# A helical minibinder against a helicase-associated domain-containing protein

## The starting interface

We begin with a minibinder of 70 residues, whose two helices lay against a helicase-associated domain-containing protein, or possibly just one domain of it.

The target sequence: MTTYESKPVAKWNTRDFQAYLKAEHERLYGVPYVPFRGYQAEAGMLGRWVGTKRKPGEHGAELTKRFIDLCFAEYKPSLEYPGLSFGFMQTFMGRNLQRASSALAAEQQRAERNEGVDNTWF

The starting binder: SELEAQIAELEAQMEELMEEFRRLEIQLARARKAGDAEMVKKLMKKIDEIEARYKELKKEKARLERELRQ

Predicted structure:
């Protein structure tokens, strides 16, 4: 068991996100995922979003995953372009980041009202 | 109205940029697989230019939308 599937999203690193993008893209659209600007460049971009052990990301893992899921759900494959990349998501589908952020904030707010324990992160 | 026509034109240009970005991504993947380093550099520069132009148009569209609302 060596995949992101065996751990909570909060623990996903950039490799986990790249594996997730690859797996979900193929599952949803039936075509291979092509990493934005190549594997290393995409890892760098994802690292800025989700962070590392030593540096917090701009959005964190939970928000990043929600953003990706919303983008996959919204995207409509075409004959010419049957898939998308994380770079496309970031550049042209940024509205989904606001949607993901609002949903996460609403979940945190409900959790806080329901009891006094810490909310889930985002 | 004139503002609505301008917004529609910006939307059309933004759609064209998005389509070009998609085409450039495919070309970039092929150039990387072929080991064509000069083509990779050229394509990445073109993608950077598309991203910059798209951000410009998005800002202008937002400005016009605020004017339409008054």
């Amino acid at each position: 068991m060596t995949t992101y599937e065996s751990k909570p999203v909060a623990k996903w690193n950039t490799r986990d996100f790249q594996a997730y993008l690859k797996a979900e893209h193929e599952r949803l659209y039936g075509v291979p995922y092509v990493p934005f600007r190549g594997y290393q460049a995409e890892a760098g971009m994802l690292g800025r979003w989700v962070g590392t052990k030593r540096k917090p990301g701009e959005h964190g893992a939970e928000l990043t995953k929600r953003f990706i899921d919303l983008c996959f759900a919204e995207y409509k494959p075409s004959l010419e372009y049957p898939g998308l990349s994380f770079g496309f998501m970031q550049t042209f589908m940024g509205r989904n980041l606001q949607r993901a952020s609002s949903a996460l904030a609403a979940e945190q707010q409900r959790a806080e009202r329901n009891e006094g324990v810490d909310n889930t992160w985002f | 109205s004139e503002l609505e026509a301008q917004i529609a034109e910006l939307e059309a240009q933004m759609e064209e940029l998005m389509e070009e970005f998609r085409r450039l991504e495919i070309q970039l993947a092929r150039a990387r697989k072929a080991g064509d380093a000069e083509m990779v550099k050229k394509l990445m520069k073109k993608i950077d230019e598309i991203e910059a132009r798209y951000k410009e148009l998005k800002k202008e569209k937002a400005r016009l939308e605020r004017e339409l609302r008054q």

Every structure and binding outcome here was computed, and none was measured.

On the binder's first helix, Met18, Phe21 and Arg22 met an aromatic patch formed by the target's Phe36, Tyr81, Phe88 and Phe92, while Glu25 hydrogen-bonded to target Ser85. On the second helix, Ile47 rested on target Phe36 and Tyr54 on target Phe92. The binder's Asp48 and Glu51 formed salt bridges with Arg37, in a loop of the target.

Each mutant was made from, and compared with, the best design up to that point, which I'll call the parent sequence.

## The target's Arg37 loop

The predicted affinity for D48A was severely compromised. Asp48, on the binder's second helix, had paired its negative charge with target Arg37, and with alanine there the binder could no longer be placed reliably on the target. Alanine offers neither charge nor side-chain hydrogen bonds, so I infer that this salt bridge helped anchor the complex.

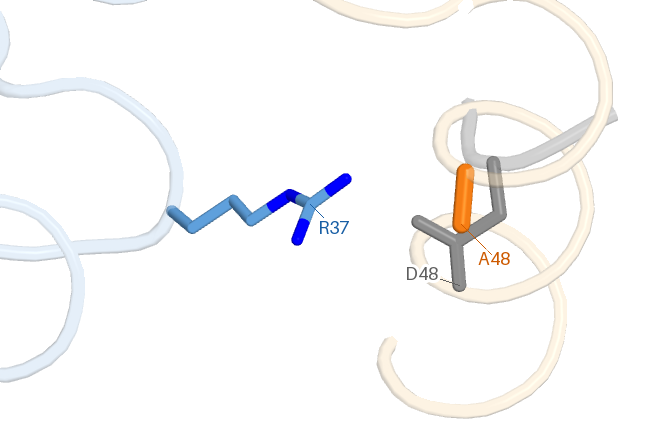
D48A beside target Arg37, with the old side chain in gray, the new one in orange and the target in blue. In every panel, a dashed line is a polar contact in that particular model; the text counts only contacts that most of the models share.

Introducing L28F into the binder lowered its predicted affinity. Leu28, on the first helix, had only grazed target Arg37, whereas phenylalanine lay against it. But binder Arg32 lost its hydrogen bond to the Arg37 backbone, and binder Phe21 lost contact with target Gly87. The bulky ring may have made room for itself at their expense.

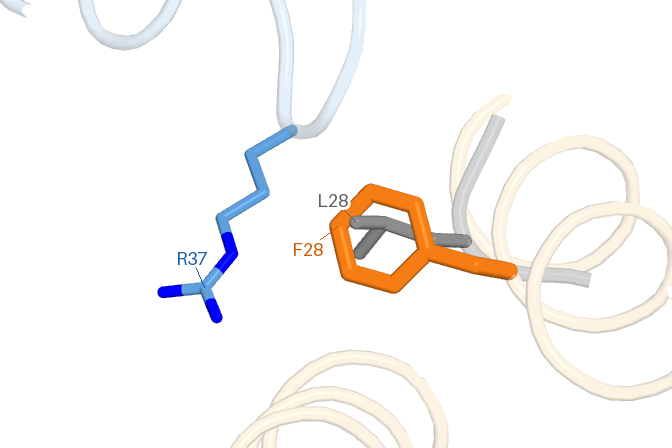
L28F, shown with target Arg37.

The L28D variant was predicted to bind about as well as the parent sequence. Aspartate, like leucine, hardly reached target Arg37, although binder Met44 now settled against that residue. Notice that putting an acid near an arginine was not enough to make a salt bridge. Leucine stayed.

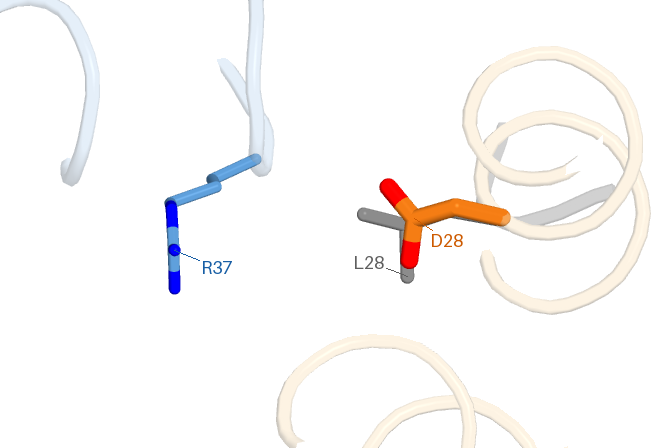
L28D, shown with target Arg37.

## The aromatic patch and the loop's edge

The R22G variant's predicted affinity sank far below that of the parent sequence. From the first helix, Arg22 had hydrogen-bonded to target Tyr75 and leaned on target Tyr81 and Phe88. With glycine, no dependable binding arrangement emerged. Glycine removes the whole side chain and also tends to loosen helices, and either effect could have contributed.

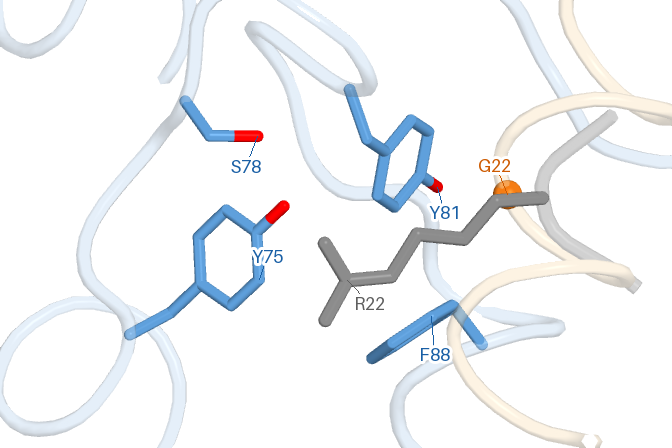
R22G among target Tyr75, Ser78, Tyr81 and Phe88.

Introduced into the binder, R32M gave an improved computed affinity. Arg32, further along the first helix, had hydrogen-bonded to the backbone of target Arg37. Methionine instead nestled against Arg37 and neighboring Gly38, and binder Met44 also came into contact with Arg37. A flexible, neutral side chain plausibly suited this loop better than another positive charge. This mutant became the parent sequence.

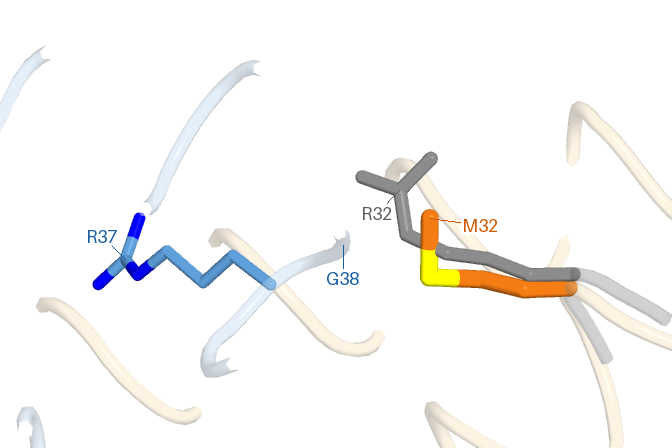
R32M beside target Arg37 and Gly38.

Against the target, M44N made for a better predicted binder. Met44, on the second helix, had rested on target Arg37, and the shorter, polar asparagine scarcely touched it. The contacts alone don't explain the gain. The mutation was kept, so the parent sequence now carried R32M/M44N.

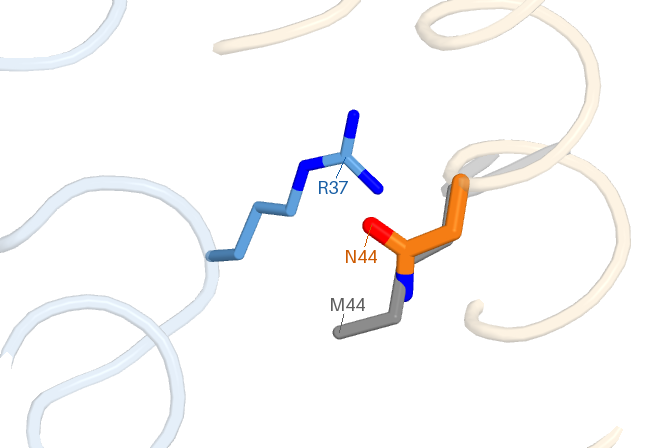
M44N near target Arg37.

The predicted affinity for Y54F was compromised. Tyr54, on the second helix, had sat against target Phe92, and phenylalanine did the same. The two differ only by a hydroxyl group, so that group apparently contributed something, though no contact showed what.

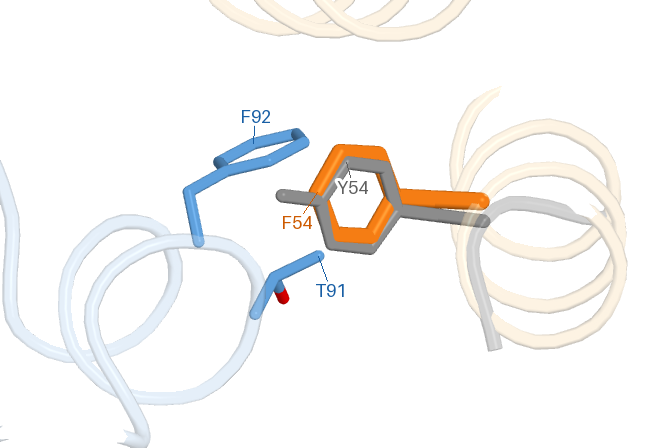
Y54F with target Thr91 and Phe92.

Introducing N44D into the binder lowered its modelled affinity. Where asparagine had only brushed target Arg37, aspartate formed a salt bridge with it. Why would that hurt? The binder's Asp48 and Glu51 already engaged this arginine, so another acid may have crowded negative charges together, or cost more in shed water than it repaid.

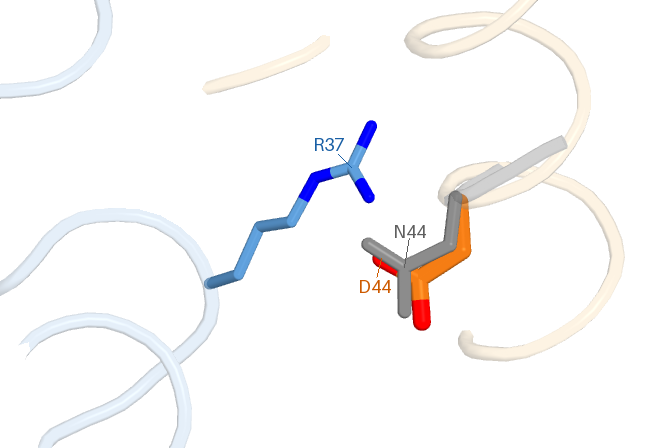
N44D beside target Arg37.

## Along the binder's first helix

The L10I variant was expected to bind about as well as the parent sequence. Neither leucine nor isoleucine at this position, early in the first helix, made lasting contact with the target. A conservative swap away from the interface presumably had little to act on, and it was not kept.

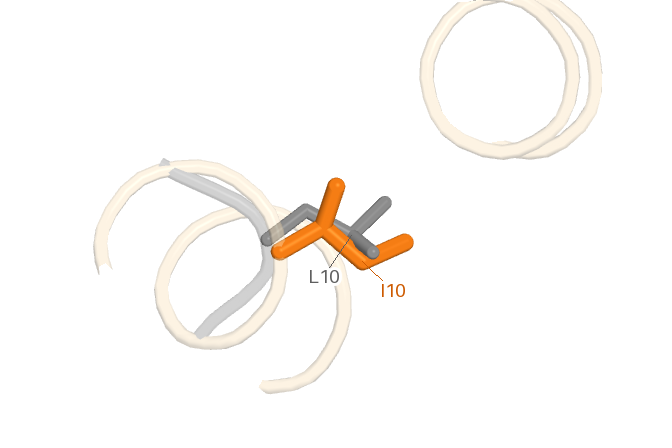
L10I, with no target residue close enough to draw.

The L28V variant's computed affinity fell below that of the parent sequence. By this stage Leu28 lay against target Arg37, and valine barely reached it, although binder Asn44 gained contact there. Since aspartate had earlier been tolerated with equally little contact, reach may not be the whole story. Valine's branching close to the backbone might also have fitted this helical site poorly.

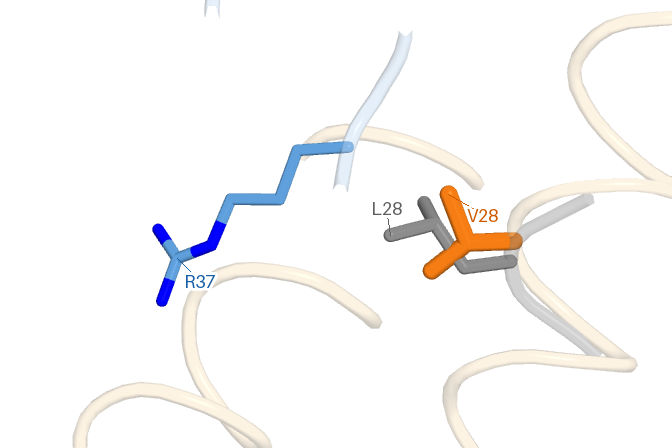
L28V near target Arg37.

Introduced into the binder, R22Y left the predicted affinity about the same. In this parent sequence, Arg22 touched target Tyr81 and Phe88, without its earlier hydrogen bond. Tyrosine kept Tyr81 and exchanged Phe88 for target Pro82. Around it, binder Glu19 and Arg23 engaged Tyr81 as Ile26 let go, and binder Asn44 hydrogen-bonded to target Arg37. Gains and losses seemed to balance, and arginine stayed.

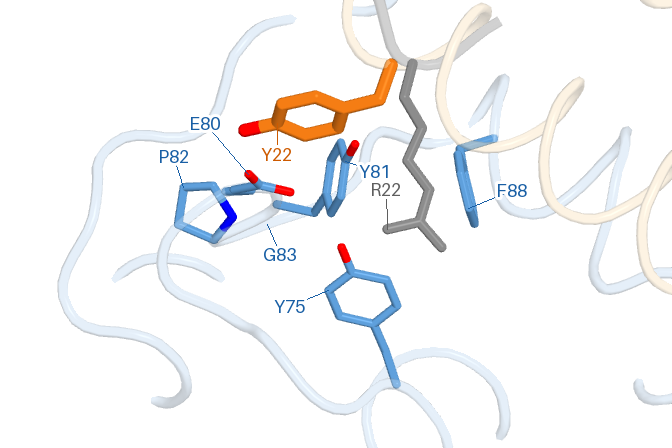
R22Y among target residues including Tyr75, Tyr81, Pro82 and Phe88.

Against the target, F21H made for an essentially unchanged binder in the predictions. Phe21 had sat amid target Phe36, Gly87, Phe88, Thr91 and Phe92, and the smaller, more polar histidine retained only Phe36 and Phe92. Meanwhile binder Arg23 reached target Tyr81, and binder Glu51 reached target Thr91, which may have compensated. The parent sequence kept its phenylalanine.

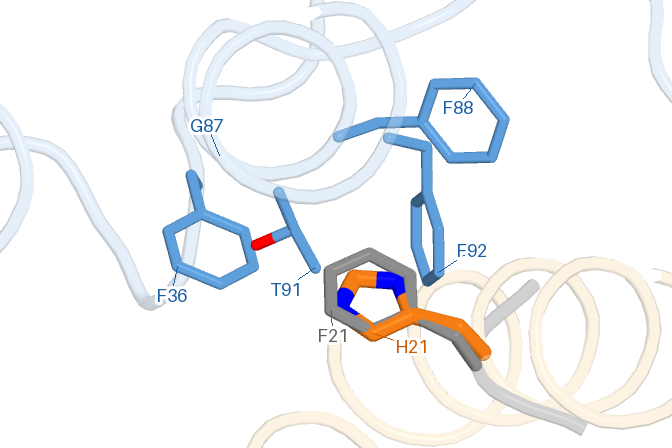
F21H with target Phe36, Gly87, Phe88, Thr91 and Phe92.

The predicted affinity for R22M was about unaltered. Methionine preserved arginine's contacts with target Tyr81 and Phe88 and added Tyr75, while binder Arg23 also met Tyr81. Taken with glycine and tyrosine, this suggests that position 22 needed a substantial side chain to cover the aromatic surface, with the charge being optional. The mutation was not carried forward.

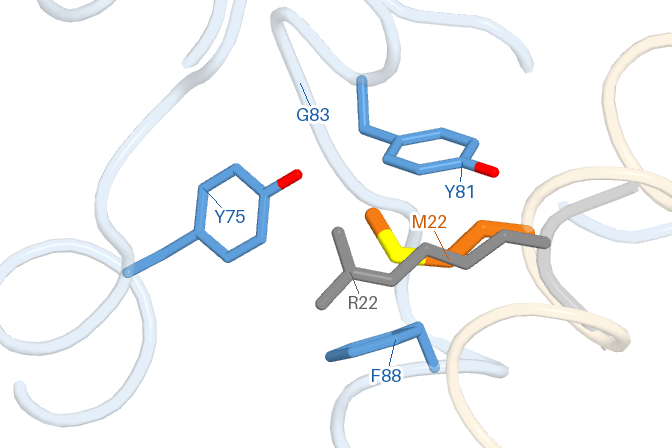
R22M among target Tyr75, Tyr81, Gly83 and Phe88.

## Both helices, from the periphery to the target's loops

Introducing K46Q into the binder kept its expected affinity about where it was. Lys46, on the second helix, had no persistent partner on the target, and glutamine found none either. The positive charge there appeared to matter little, and the parent sequence stood.

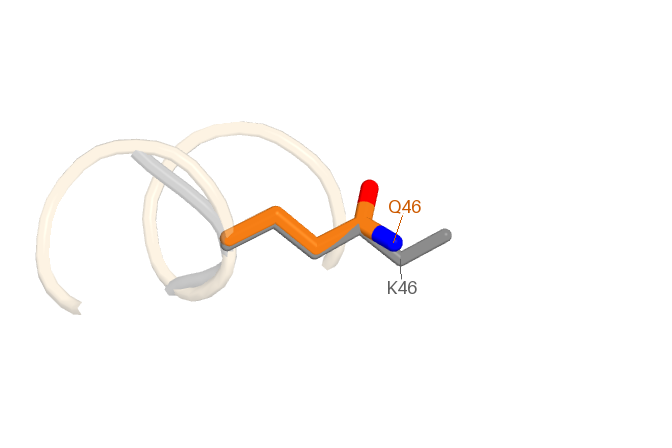
K46Q, with no target residue near enough to show.

The E51R variant was predicted to bind about as well as the parent sequence. This reversal on the second helix replaced a salt bridge to target Arg37 with a positive charge close to it. However, the new arginine hydrogen-bonded to target Gln90 and Thr91 and lay against the latter, while binder Asn44 hydrogen-bonded to Arg37. Those gains may have offset the loss. Glutamate was retained.

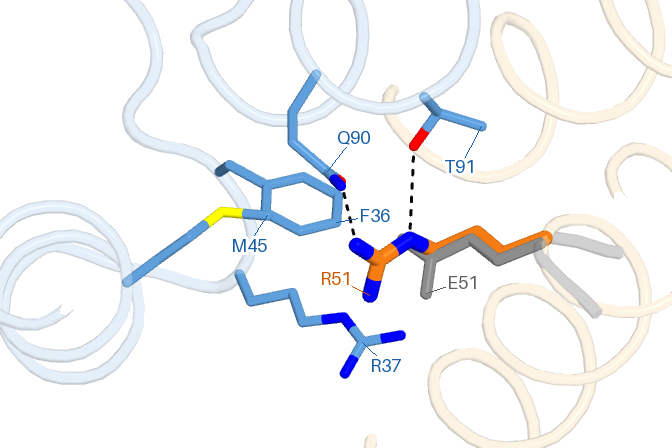
E51R with target Phe36, Arg37, Met45, Gln90 and Thr91.

The M32P variant's modelled affinity dropped below that of the parent sequence. Binder Met32 had covered target Arg37 and Gly38, whereas proline held no stable contact with the target. Proline lacks both methionine's reach and the backbone amide hydrogen that a helix uses, so it may have disturbed the first helix as well as giving up the loop.

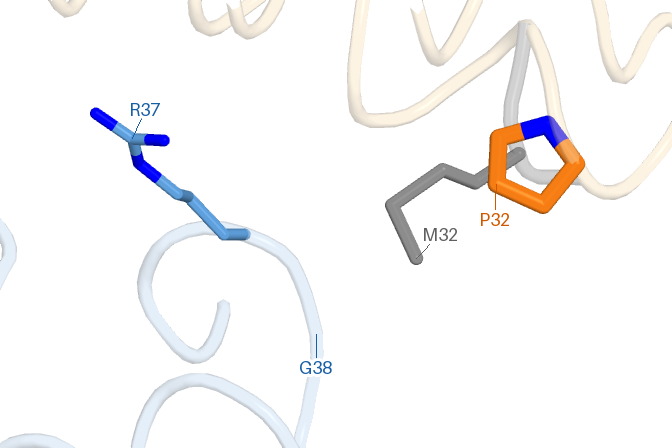
M32P beside target Arg37 and Gly38.

Introduced into the binder, E38K roughly conserved the computed affinity. Neither glutamate nor lysine at this second-helix position engaged the target consistently, which probably explains why even a charge reversal made so little difference. It was not adopted.

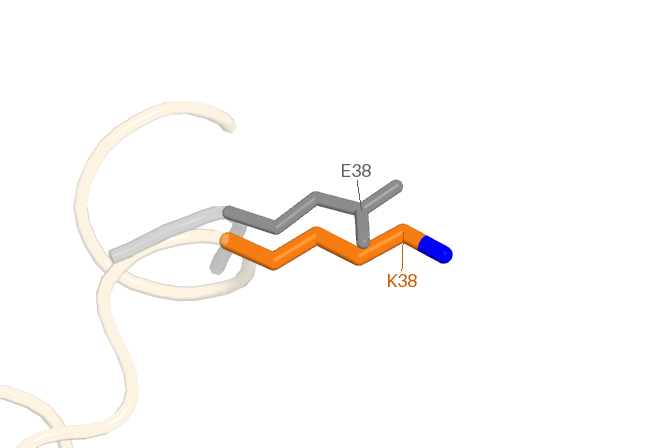
E38K, with no target residue within drawing range.

Against the target, E25Y made for a far worse predicted binder. Glu25, on the first helix, had rested on target Phe36 and hydrogen-bonded to target Ser85. Tyrosine touched both, and also contacted target Val34 and bonded to its backbone. But the Ser85 hydrogen bond vanished, as did the contact between binder Phe21 and target Gly87. The larger ring seems to have displaced a specific polar interaction that extra packing could not replace.

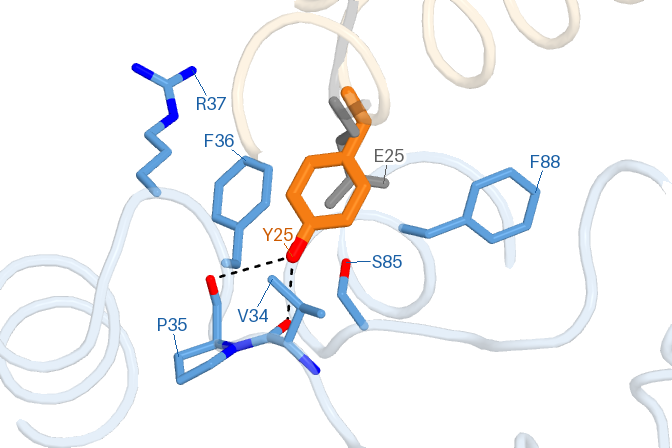
E25Y among target residues including Val34, Phe36 and Ser85.

## The whole interface

The best design overall was R32M/M44N. Its interface was modelled with confidence, and it was predicted to bind far better than the starting design.

The final binder: SELEAQIAELEAQMEELMEEFRRLEIQLARAMKAGDAEMVKKLNKKIDEIEARYKELKKEKARLERELRQ

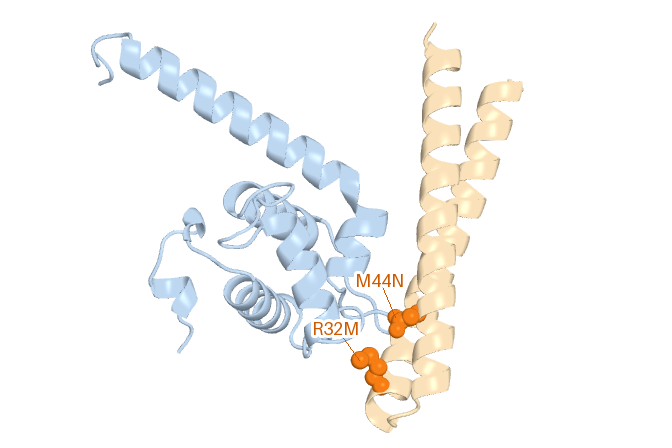
The final complex, with the target in pale blue, the binder in pale orange and the R32M/M44N side chains as orange spheres.

So what did this target want from a binder? At its aromatic patch, the predictions favored a face built from binder Met18, Phe21, Arg22, Ile26, Ile47 and Tyr54, although positions 18, 26 and 47 were never varied. Position 22 accepted arginine, methionine or tyrosine, position 21 accepted phenylalanine or histidine, and position 54 preferred tyrosine to phenylalanine.

Among the polar contacts, the predictions favored keeping binder Glu25 opposite target Ser85 and binder Asp48 opposite target Arg37, while the salt bridge from binder Glu51 could be traded for other contacts. Around that same arginine, they favored uncharged binder side chains, with methionine at 32 and asparagine at 44. At 28, nothing tried surpassed leucine.

The changes to avoid most were alanine at 48, glycine at 22 and tyrosine at 25. The predictions also argued against proline at 32, aspartate at 44, and phenylalanine or valine at 28. Several of those mutants gained a contact and still fared worse, so whenever you see a new contact, check what it displaced and what was already there.